Antibody variants against a DUF1249 domain-containing protein

The target is a DUF1249 domain-containing protein from Betaproteobacteria.

Target sequence: MNPNLFHRLYQRLSDLVPDLANVTLGSTFFAPPRIAGDMSIYCSVSSVQDGVIELEMAHDQVVKGEEQPAPWMVFRVDVVNQQAELLAVQDEWRYEVVYSEDNRANPRRIPMNLFAVNWLTIMLNLHSVFQPVAAPALTLA

Starting antibody Fv, numbered sequentially along each chain: VH: QITLKESGPTLVKPTQTLTLTCTVSGFSLRIYAVHWIRQPPGKALEWLGVIRPNGKTIYNAAFMSRLTITKDNSKNQVVLTMNNMDPVDTATYYCARSSYSSNLLIYWGQGTLVTVSS VL: DIQMTQSPSSLSASVGDRVTITCKASQDIDKKLAWYQQKPGKAPKLLIYDASGRLTGVPDRFSGSGYGTDFTFTISSLQPEDIATYFCQQYDSSTVTFGQGTKLEIK

Predicted complex (target, then binder):
């Protein structure tokens, strides 16, 4: 058994997101596919507090004739301890959260995080490294 | 891209019930909380309440007797209902999304002005 | 509920001036405080989170500091486009509370 699944997840996110340890809230990133016609990946920072980062990751794909961010994922990233955890995942058919509001872990916590490591490994193989998206235009427009 | 947009009537008579709809895009109501905030003309922001992913609501105590927030996850809609409107309730009404783990209000709708008058 | 007392209520300053606005919380909120800029007819725009963190794209002249109950927002060199109303927000509790706002005008 791999003793540090959550460190492996951190490593995958660090390989995808440039300068992950120093991102700020509102940072956004874009990874185009290596093969034209495949989906693009967007990642955004939605929280930064005390070395803990909240990342949202979405895939730009067409579902039922509409572009949708699916699968869509939320990660918690502990920069100090170099660990990350999948907190939530949603696609067209279902959603799953790792922790209930009373902070009880879903029995599927470990399988869900294994899926996340494998998914990000696939994305690294299929996509260019994330590139920052120009944020000032969104702020002023 | 994450967006929120308020819609509903812009004019309401005193005693009537206000219903506003916040339509969201780019995120799931199954995962994120959505808040309602209002701002009377020239005055401070007033937080009205929040509906959380599991459907639980928390309201500002000053409004809770006449305020209801509901949602439809599949329609990406959050609905504010406020009973017994009065001219002092004239305000711009906003919906906003917080972060996953806190009540920090990051994404705001453009707001809709609701005027309460005879 | 946690009450936020913001001061001053209005402020007039010249371009290039250093501007300081304060918020005081009725109880310890750690550093869970945000600052917003709001221009007339627009929704509030988040500038500062976690007392001192700048949102991506926010100019360096905007800064925040504080911990516990006393918080400060500073514009190091006022620009004409900074005319707005500024609000603080606490997010330490299950409810949200805003400061009363500071209207900033250019002399």
């Amino acid at each position: 058994m791999n003793p540090n699944l959550f460190h492996r997840l951190y490593q995958r996110l660090s390989d995808l997101v440039p300068d992950l340890a120093n991102v700020t809230l509102g940072s956004t990133f874009f990874a185009p596919p290596r093969i034209a016609g495949d989906m693009s990946i967007y990642c955004s920072v939605s929280s930064v507090q005390d070395g803990v980062i909240e990342l949202e990751m979405a895939h730009d794909q067409v579902v039922k004739g509409e572009e949708q961010p699916a699968p869509w994922m939320v990660f918690r990233v502990d920069v100090v301890n170099q660990q990350a955890e999948l907190l939530a995942v949603q696609d067209e058919w279902r959603y799953e959260v790792v922790y209930s509001e009373d902070n009880r872990a879903n029995p599927r916590r470990i399988p869900m995080n294994l899926f996340a490591v494998n998914w990000l490994t696939i994305m690294l193989n299929l996509h260019s490294v994330f590139q920052p998206v120009a944020a000032p235009a969104l702020t002023l427009a | 891209q994450i967006t929120l947009k308020e819609s509903g009537p812009t004019l309401v008579k005193p005693t009537q019930t206000l219903t506003l709809t916040c339509t969201v895009s780019g995120f799931s109501l199954r995962i994120y909380a959505v808040h309602w905030i209002r701002q009377p003309p020239g005055k401070a922001l007033e937080w009205l309440g929040v509906i959380r992913p599991n459907g639980k609501t928390i309201y500002n105590a000053a409004f809770m007797s006449r305020l209801t927030i509901t949602k439809d996850n599949s329609k990406n809609q959050v609905v504010l209902t406020m009973n017994n409107m009065d001219p002092v309730d004239t305000a711009t009404y906003y919906c906003a999304r917080s972060s996953y783990s806190s009540n920090l209000l990051i994404y705001w709708g453009q707001g809709t002005l609701v005027t309460v008058s005879s | 509920d946690i009450q936020m007392t913001q001061s001053p209520s209005s402020l007039s300053a010249s371009v290039g001036d250093r501007v300081t606005i304060t918020c005081k919380a009725s109880q310890d909120i750690d550093k869970k405080l945000a600052w917003y800029q709001q221009k007339p007819g627009k929704a509030p725009k988040l500038l500062i989170y976690d007392a001192s963190g700048r949102l991506t794209g926010v100019p360096d002249r905007f800064s925040g500091s504080g911990y516990g109950t006393d918080f400060t927002f500073t514009i190091s060199s006022l620009q004409p486009e900074d005319i707005a109303t500024y609000f603080c927000q606490q997010y330490d509790s299950s409810t949200v509370t805003f400061g009363q706002g500071t209207k900033l005008e250019i002399k």

All structures and binding outcomes here are predictions, with no laboratory measurement behind them.

Mutant 1. With the starting design as parent, what follows from changing heavy tyrosine 32 to glycine and heavy asparagine 54 to serine?

Prediction: Binding is expected to be much stronger, and this mutant becomes the parent. Heavy Gly32 gives up the tyrosine's hydrogen bond to target Glu56 and its packing against Glu56 and Trp72. The pose shifts, however, bringing heavy Ile31 against target Glu56 and Val74. Heavy Ser54 adds a hydrogen bond to target Glu101, which the asparagine only rested against. Either the new seating or this bond may outweigh the losses.

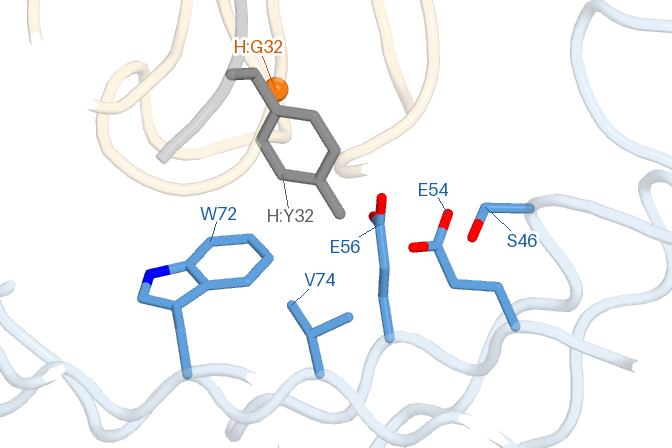
Heavy tyrosine 32 to glycine near target Glu56, Trp72 and Val74, with the old side chain gray, the new one orange and target residues blue. In every panel, a dashed line is a polar contact in that particular model; only those that persist from model to model count as bonds in the text.

Mutant 2. What happens on changing heavy isoleucine 31 to phenylalanine and light tyrosine 49 to methionine?

Prediction: Computed affinity falls sharply, so the parent stays. No reliable pose emerges for the mutant. In the parent, heavy Ile31 fits against target Glu56, Trp72 and Val74, while light Tyr49, in the framework, lies against target Leu25 and Val48. A rigid ring may crowd the first site, and methionine may cover the second poorly.

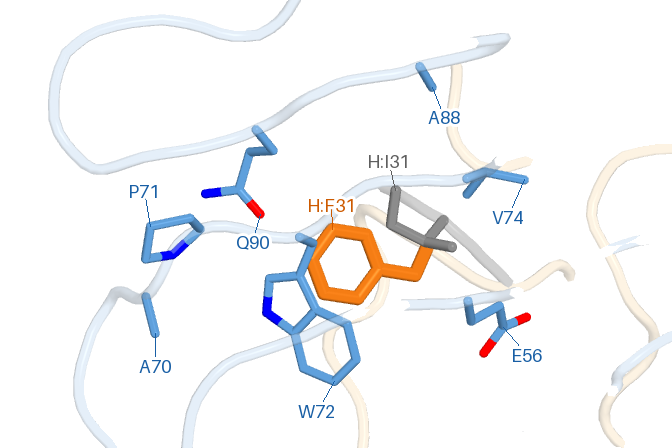
Heavy isoleucine 31 to phenylalanine, overlaid on the parent's pose, near target Glu56, Trp72 and Val74.

Mutant 3. How does the parent respond to heavy arginine 30 to glutamine with light tyrosine 91 to histidine?

Prediction: The pair is predicted to impair binding severely and is dropped. Heavy Arg30 in CDR-H1 packs against target Gln90 and Tyr95, whereas light Tyr91 only grazes target Gln49. Shortening the arginine could cost that packing, but the mutant cannot be placed with confidence, leaving the cause open.

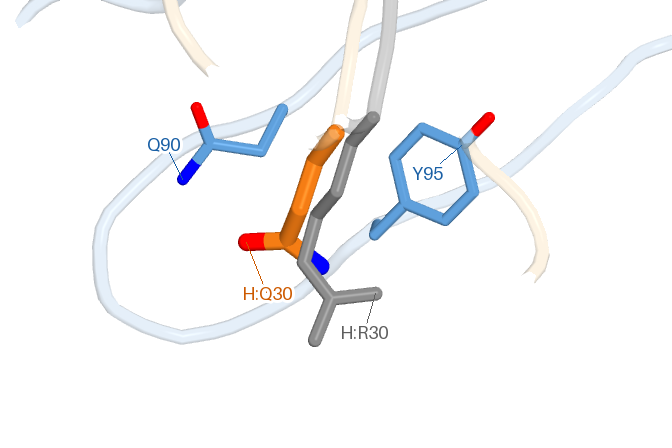
Heavy arginine 30 to glutamine beside target Gln90 and Tyr95.

Mutant 4. What comes of heavy glycine 32 to methionine together with light leucine 55 to valine?

Prediction: Modelled affinity rises, and both edits are carried forward. Heavy Met32 packs against target Glu56 and Trp72, where glycine makes no lasting contact. Light Val55 touches target Leu25 as the leucine did. A flexible, nonpolar methionine plausibly suits the tryptophan surface, though the two contributions cannot be separated.

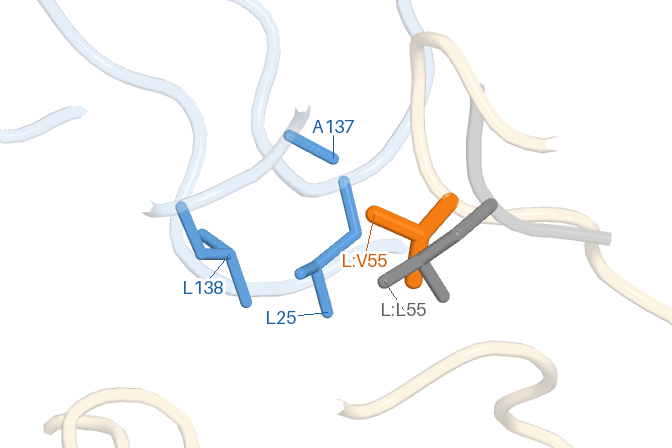
Light leucine 55 to valine near target Leu25, Ala137 and Leu138.

Mutant 5. What is the effect of heavy serine 99 to histidine plus light valine 55 to phenylalanine?

Prediction: Modelled binding is far weaker, and the parent is retained. Heavy Ser99 in CDR-H3 just brushes target Ser46, Ser47 and Glu54, and light Val55 meets target Leu25. Both edits put rings in place of small side chains, so crowding is plausible, but there is no dependable pose to confirm it.

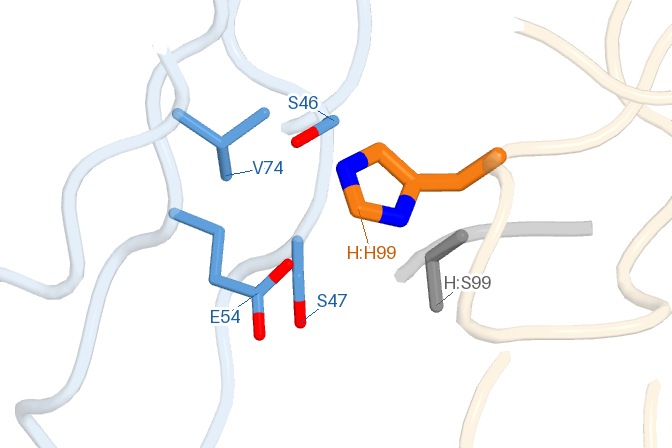
Heavy serine 99 to histidine near target Ser46, Ser47 and Glu54.

Mutant 6. How do heavy arginine 30 to serine and heavy serine 54 to tyrosine fare?

Prediction: They are predicted to impair binding, and neither is kept. Heavy Ser30 still touches target Tyr95 but lacks the arginine's hydrogen bond to it. Heavy Tyr54 packs against target Val97 and Glu101, losing the serine's hydrogen bonds to Glu101. The added nonpolar contact seems not to repay the lost polar ones.

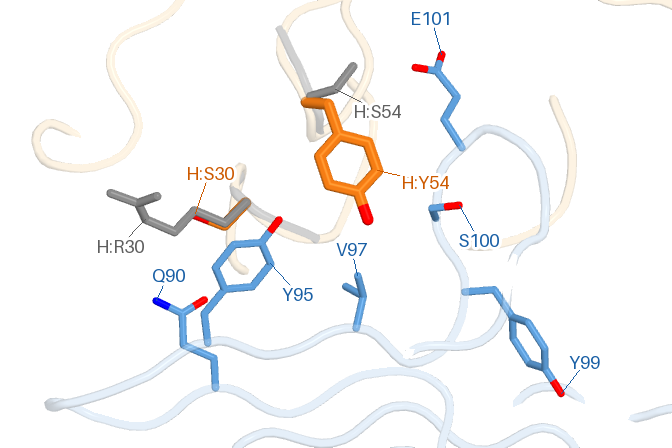
Heavy serine 54 to tyrosine and heavy arginine 30 to serine, with target Gln90, Tyr95, Val97 and Glu101.

Mutant 7. What about heavy proline 53 to phenylalanine with light aspartate 50 to glutamate?

Prediction: Computed binding is stronger, making this the new parent. Heavy Pro53 in CDR-H2 scarcely reaches target Glu101, but the phenylalanine spreads across Val97, Ser100 and Glu101. Heavy Ile31 also gains contact with target Val89 and Tyr95. Light Glu50, like the aspartate, rests on target Gln49 near the like charge of target Asp50. The contacts suggest that the ring's broader packing matters, although neither edit is tested alone.

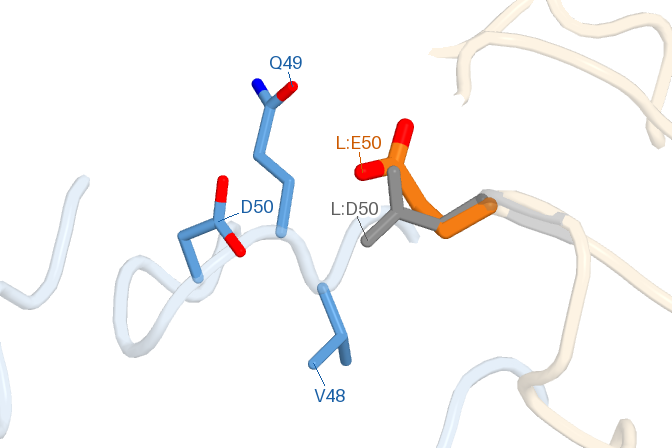
Light aspartate 50 to glutamate beside target Val48, Gln49 and Asp50.

Mutant 8. What results from heavy serine 54 to asparagine and heavy serine 101 to arginine?

Prediction: Expected affinity falls steeply, and the parent stands. Heavy Asn54 loses the serine's hydrogen bond to target Glu101 and hardly contacts it. Heavy Arg101 keeps the backbone hydrogen bond to target Glu54 but loses the side-chain one, and forms no salt bridge despite its charge. Short hydroxyl side chains probably fit these carboxylates better.

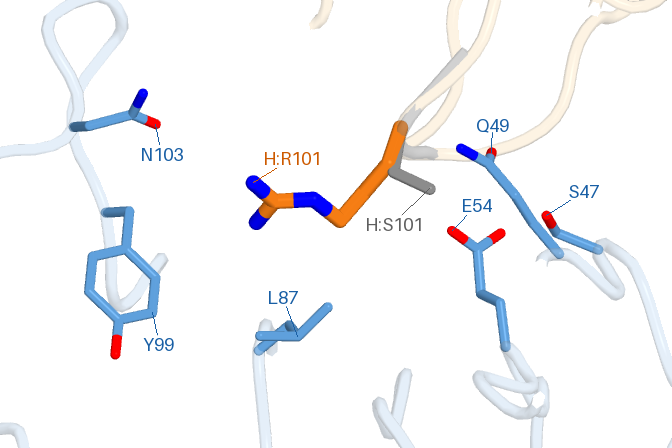
Heavy serine 101 to arginine near target Gln49, Glu54 and Leu87.

Mutant 9. What if heavy serine 54 to asparagine is paired with heavy tyrosine 100 to serine?

Prediction: Binding is predicted to be much weaker, so both edits are discarded. The pose is uncertain. In the parent, heavy Ser54 bonds to target Glu101, and heavy Tyr100 covers target Glu54, Val74 and Leu87. Serine is probably too small to cover that strand surface, and the asparagine may add to the loss.

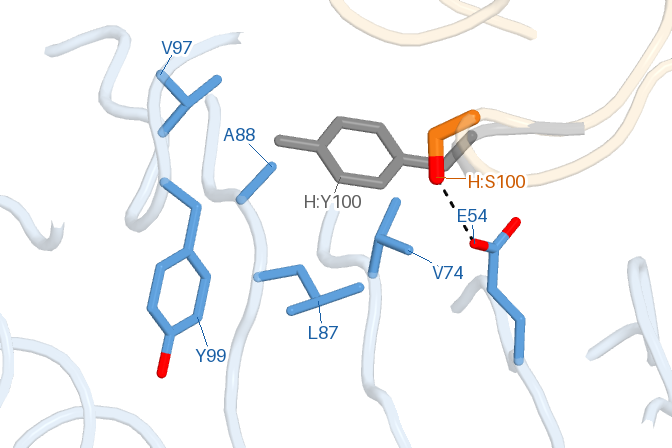
Heavy tyrosine 100 to serine near target Glu54, Val74 and Leu87.

Mutant 10. Where do heavy phenylalanine 53 to tyrosine and light lysine 32 to arginine lead?

Prediction: Computed affinity is essentially unchanged, and the parent remains. Heavy Tyr53 still lies against target Val97 and Glu101, trading packing on Ser100 for hydrogen bonds to the target backbone at Tyr99 and Glu101. Light Arg32 replaces the lysine's hydrogen bond to target Gln49 with packing there and a salt bridge to target Asp50. New polar contacts may only repay the cost of displacing water, or the edits may offset each other.

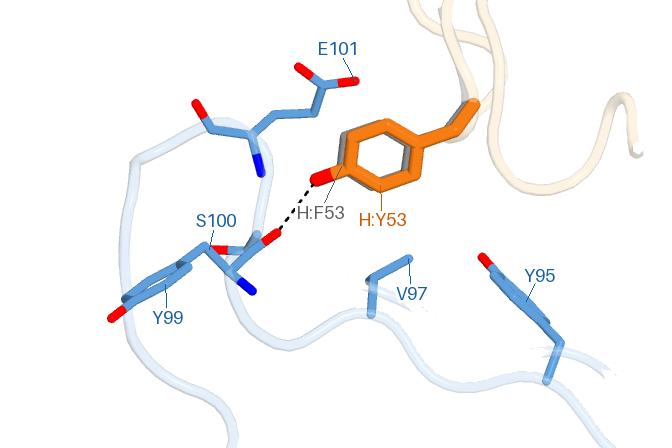
Heavy phenylalanine 53 to tyrosine beside target Val97, Tyr99, Ser100 and Glu101.

Mutant 11. How does heavy serine 99 to threonine combine with light glutamate 50 to methionine?

Prediction: Modelled affinity falls a long way, and neither edit is adopted. In the parent, heavy Ser99 sits against target Ser46 and light Glu50 against target Gln49. Removing a negative charge near target Asp50 might seem helpful, yet the mutant finds no convincing pose. Threonine's extra methyl may not fit, but the contacts do not settle it.

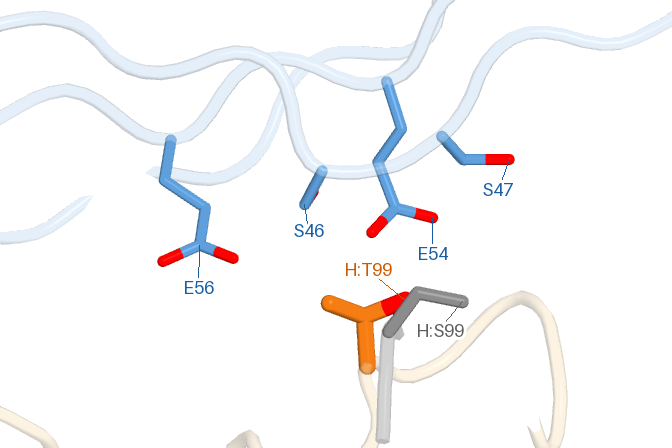
Heavy serine 99 to threonine, overlaid on the parent's pose, near target Ser46, Ser47 and Glu54.

Mutant 12. What do heavy arginine 30 to glutamine and heavy tyrosine 100 to leucine do together?

Prediction: They are predicted to impair binding greatly, leaving the parent in place. The mutant has no trustworthy pose. Glutamine may lack the reach of heavy Arg30 along target Gln90 and Tyr95, and branched leucine may not reproduce the flat face of heavy Tyr100 against target Val74 and Leu87.

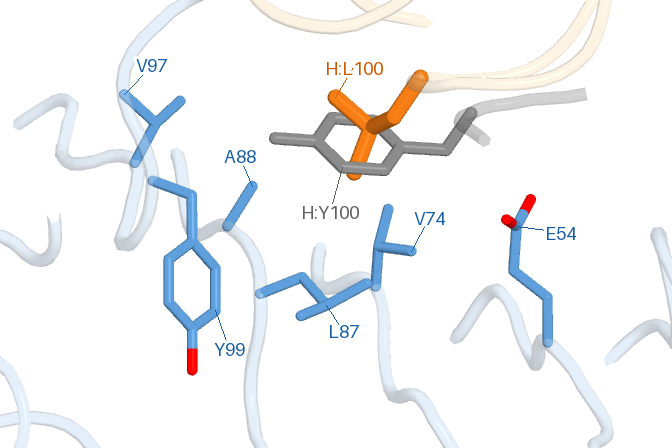
Heavy tyrosine 100 to leucine, overlaid on the parent's pose, near target Glu54, Val74 and Leu87.

Mutant 13. What follows from heavy methionine 32 to valine and heavy serine 101 to glutamine?

Prediction: Expected binding is weaker, so the parent is kept. Heavy Val32, apparently too short, loses the methionine's packing against target Trp72 and only skims Glu56. Heavy Gln101 reaches target Leu87 and keeps the backbone bond to target Glu54, but forfeits the serine's side-chain hydrogen bond. Either loss could contribute.

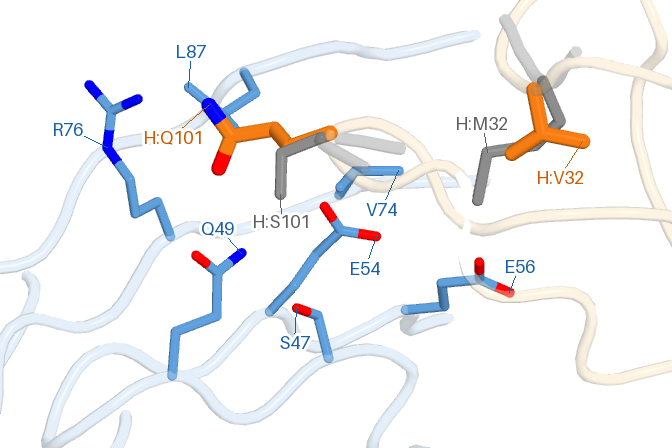
Heavy serine 101 to glutamine and heavy methionine 32 to valine, with target Glu54, Glu56 and Leu87.

Mutant 14. What is the outcome of heavy serine 99 to threonine with heavy tyrosine 100 to phenylalanine?

Prediction: Computed binding is far weaker, and the edits are not kept. One adds a methyl where heavy Ser99 meets target Ser46, and the other removes the hydroxyl of heavy Tyr100. No pose is well defined, and the tyrosine's hydrogen bond to target Glu54 uses its backbone, so the contacts offer no clear explanation. Sharing heavy Thr99 with mutant 11 casts suspicion on the threonine without isolating it.

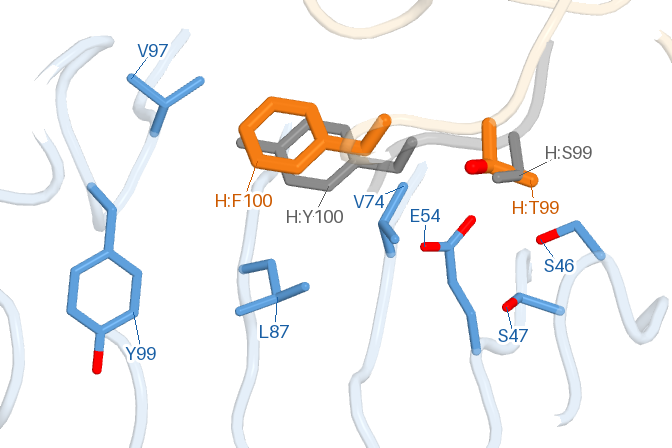
Heavy tyrosine 100 to phenylalanine and heavy serine 99 to threonine, overlaid on the parent's pose, near target Ser46, Glu54, Val74 and Leu87.

The best design overall is mutant 7, whose predicted binding is much stronger than that of the start. It carries heavy Met32, Phe53 and Ser54, and light Glu50 and Val55.

Final sequence: VH: QITLKESGPTLVKPTQTLTLTCTVSGFSLRIMAVHWIRQPPGKALEWLGVIRFSGKTIYNAAFMSRLTITKDNSKNQVVLTMNNMDPVDTATYYCARSSYSSNLLIYWGQGTLVTVSS VL: DIQMTQSPSSLSASVGDRVTITCKASQDIDKKLAWYQQKPGKAPKLLIYEASGRVTGVPDRFSGSGYGTDFTFTISSLQPEDIATYFCQQYDSSTVTFGQGTKLEIK

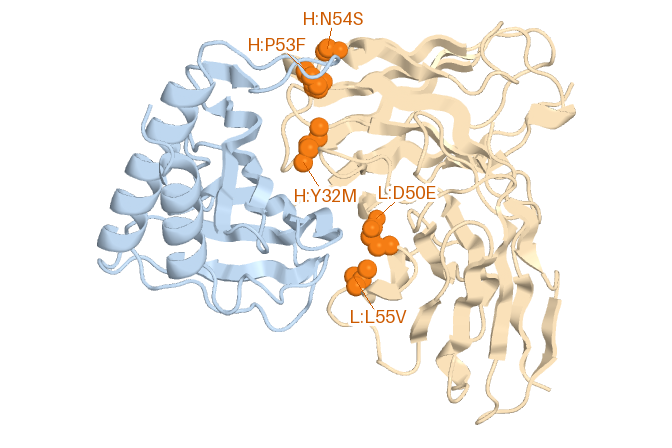
The final complex, with the target pale blue, the antibody pale orange and side chains that differ from the start as orange spheres.

The predictions favor closely fitted packing on the target's strands: heavy Ile31 and a flexible heavy Met32 at target Trp72, the ring of heavy Tyr100 over target Val74 and Leu87, and a long heavy Arg30 along target Gln90 and Tyr95. Near target Val97, either phenylalanine or tyrosine appears suitable at heavy position 53.

For target Glu101 and Glu54, they favor small hydrogen-bond donors, heavy Ser54 and Ser101 respectively. Light Tyr49 and Val55 supply nonpolar contact to target Leu25. Unedited residues also carry the modelled interface: heavy Arg52, heavy Arg97 and light Lys31 form salt bridges with target Glu101, Glu56 and Asp50 respectively, and light Thr56 hydrogen-bonds to target Thr24, Leu25 and Ser27.

The predictions argue against enlarging heavy Ser54, Ser99 or Ser101, shortening heavy Arg30 or Met32, replacing heavy Tyr100, and putting phenylalanine at heavy 31 or light 55. Because every mutant pairs two edits, each of these preferences remains an inference.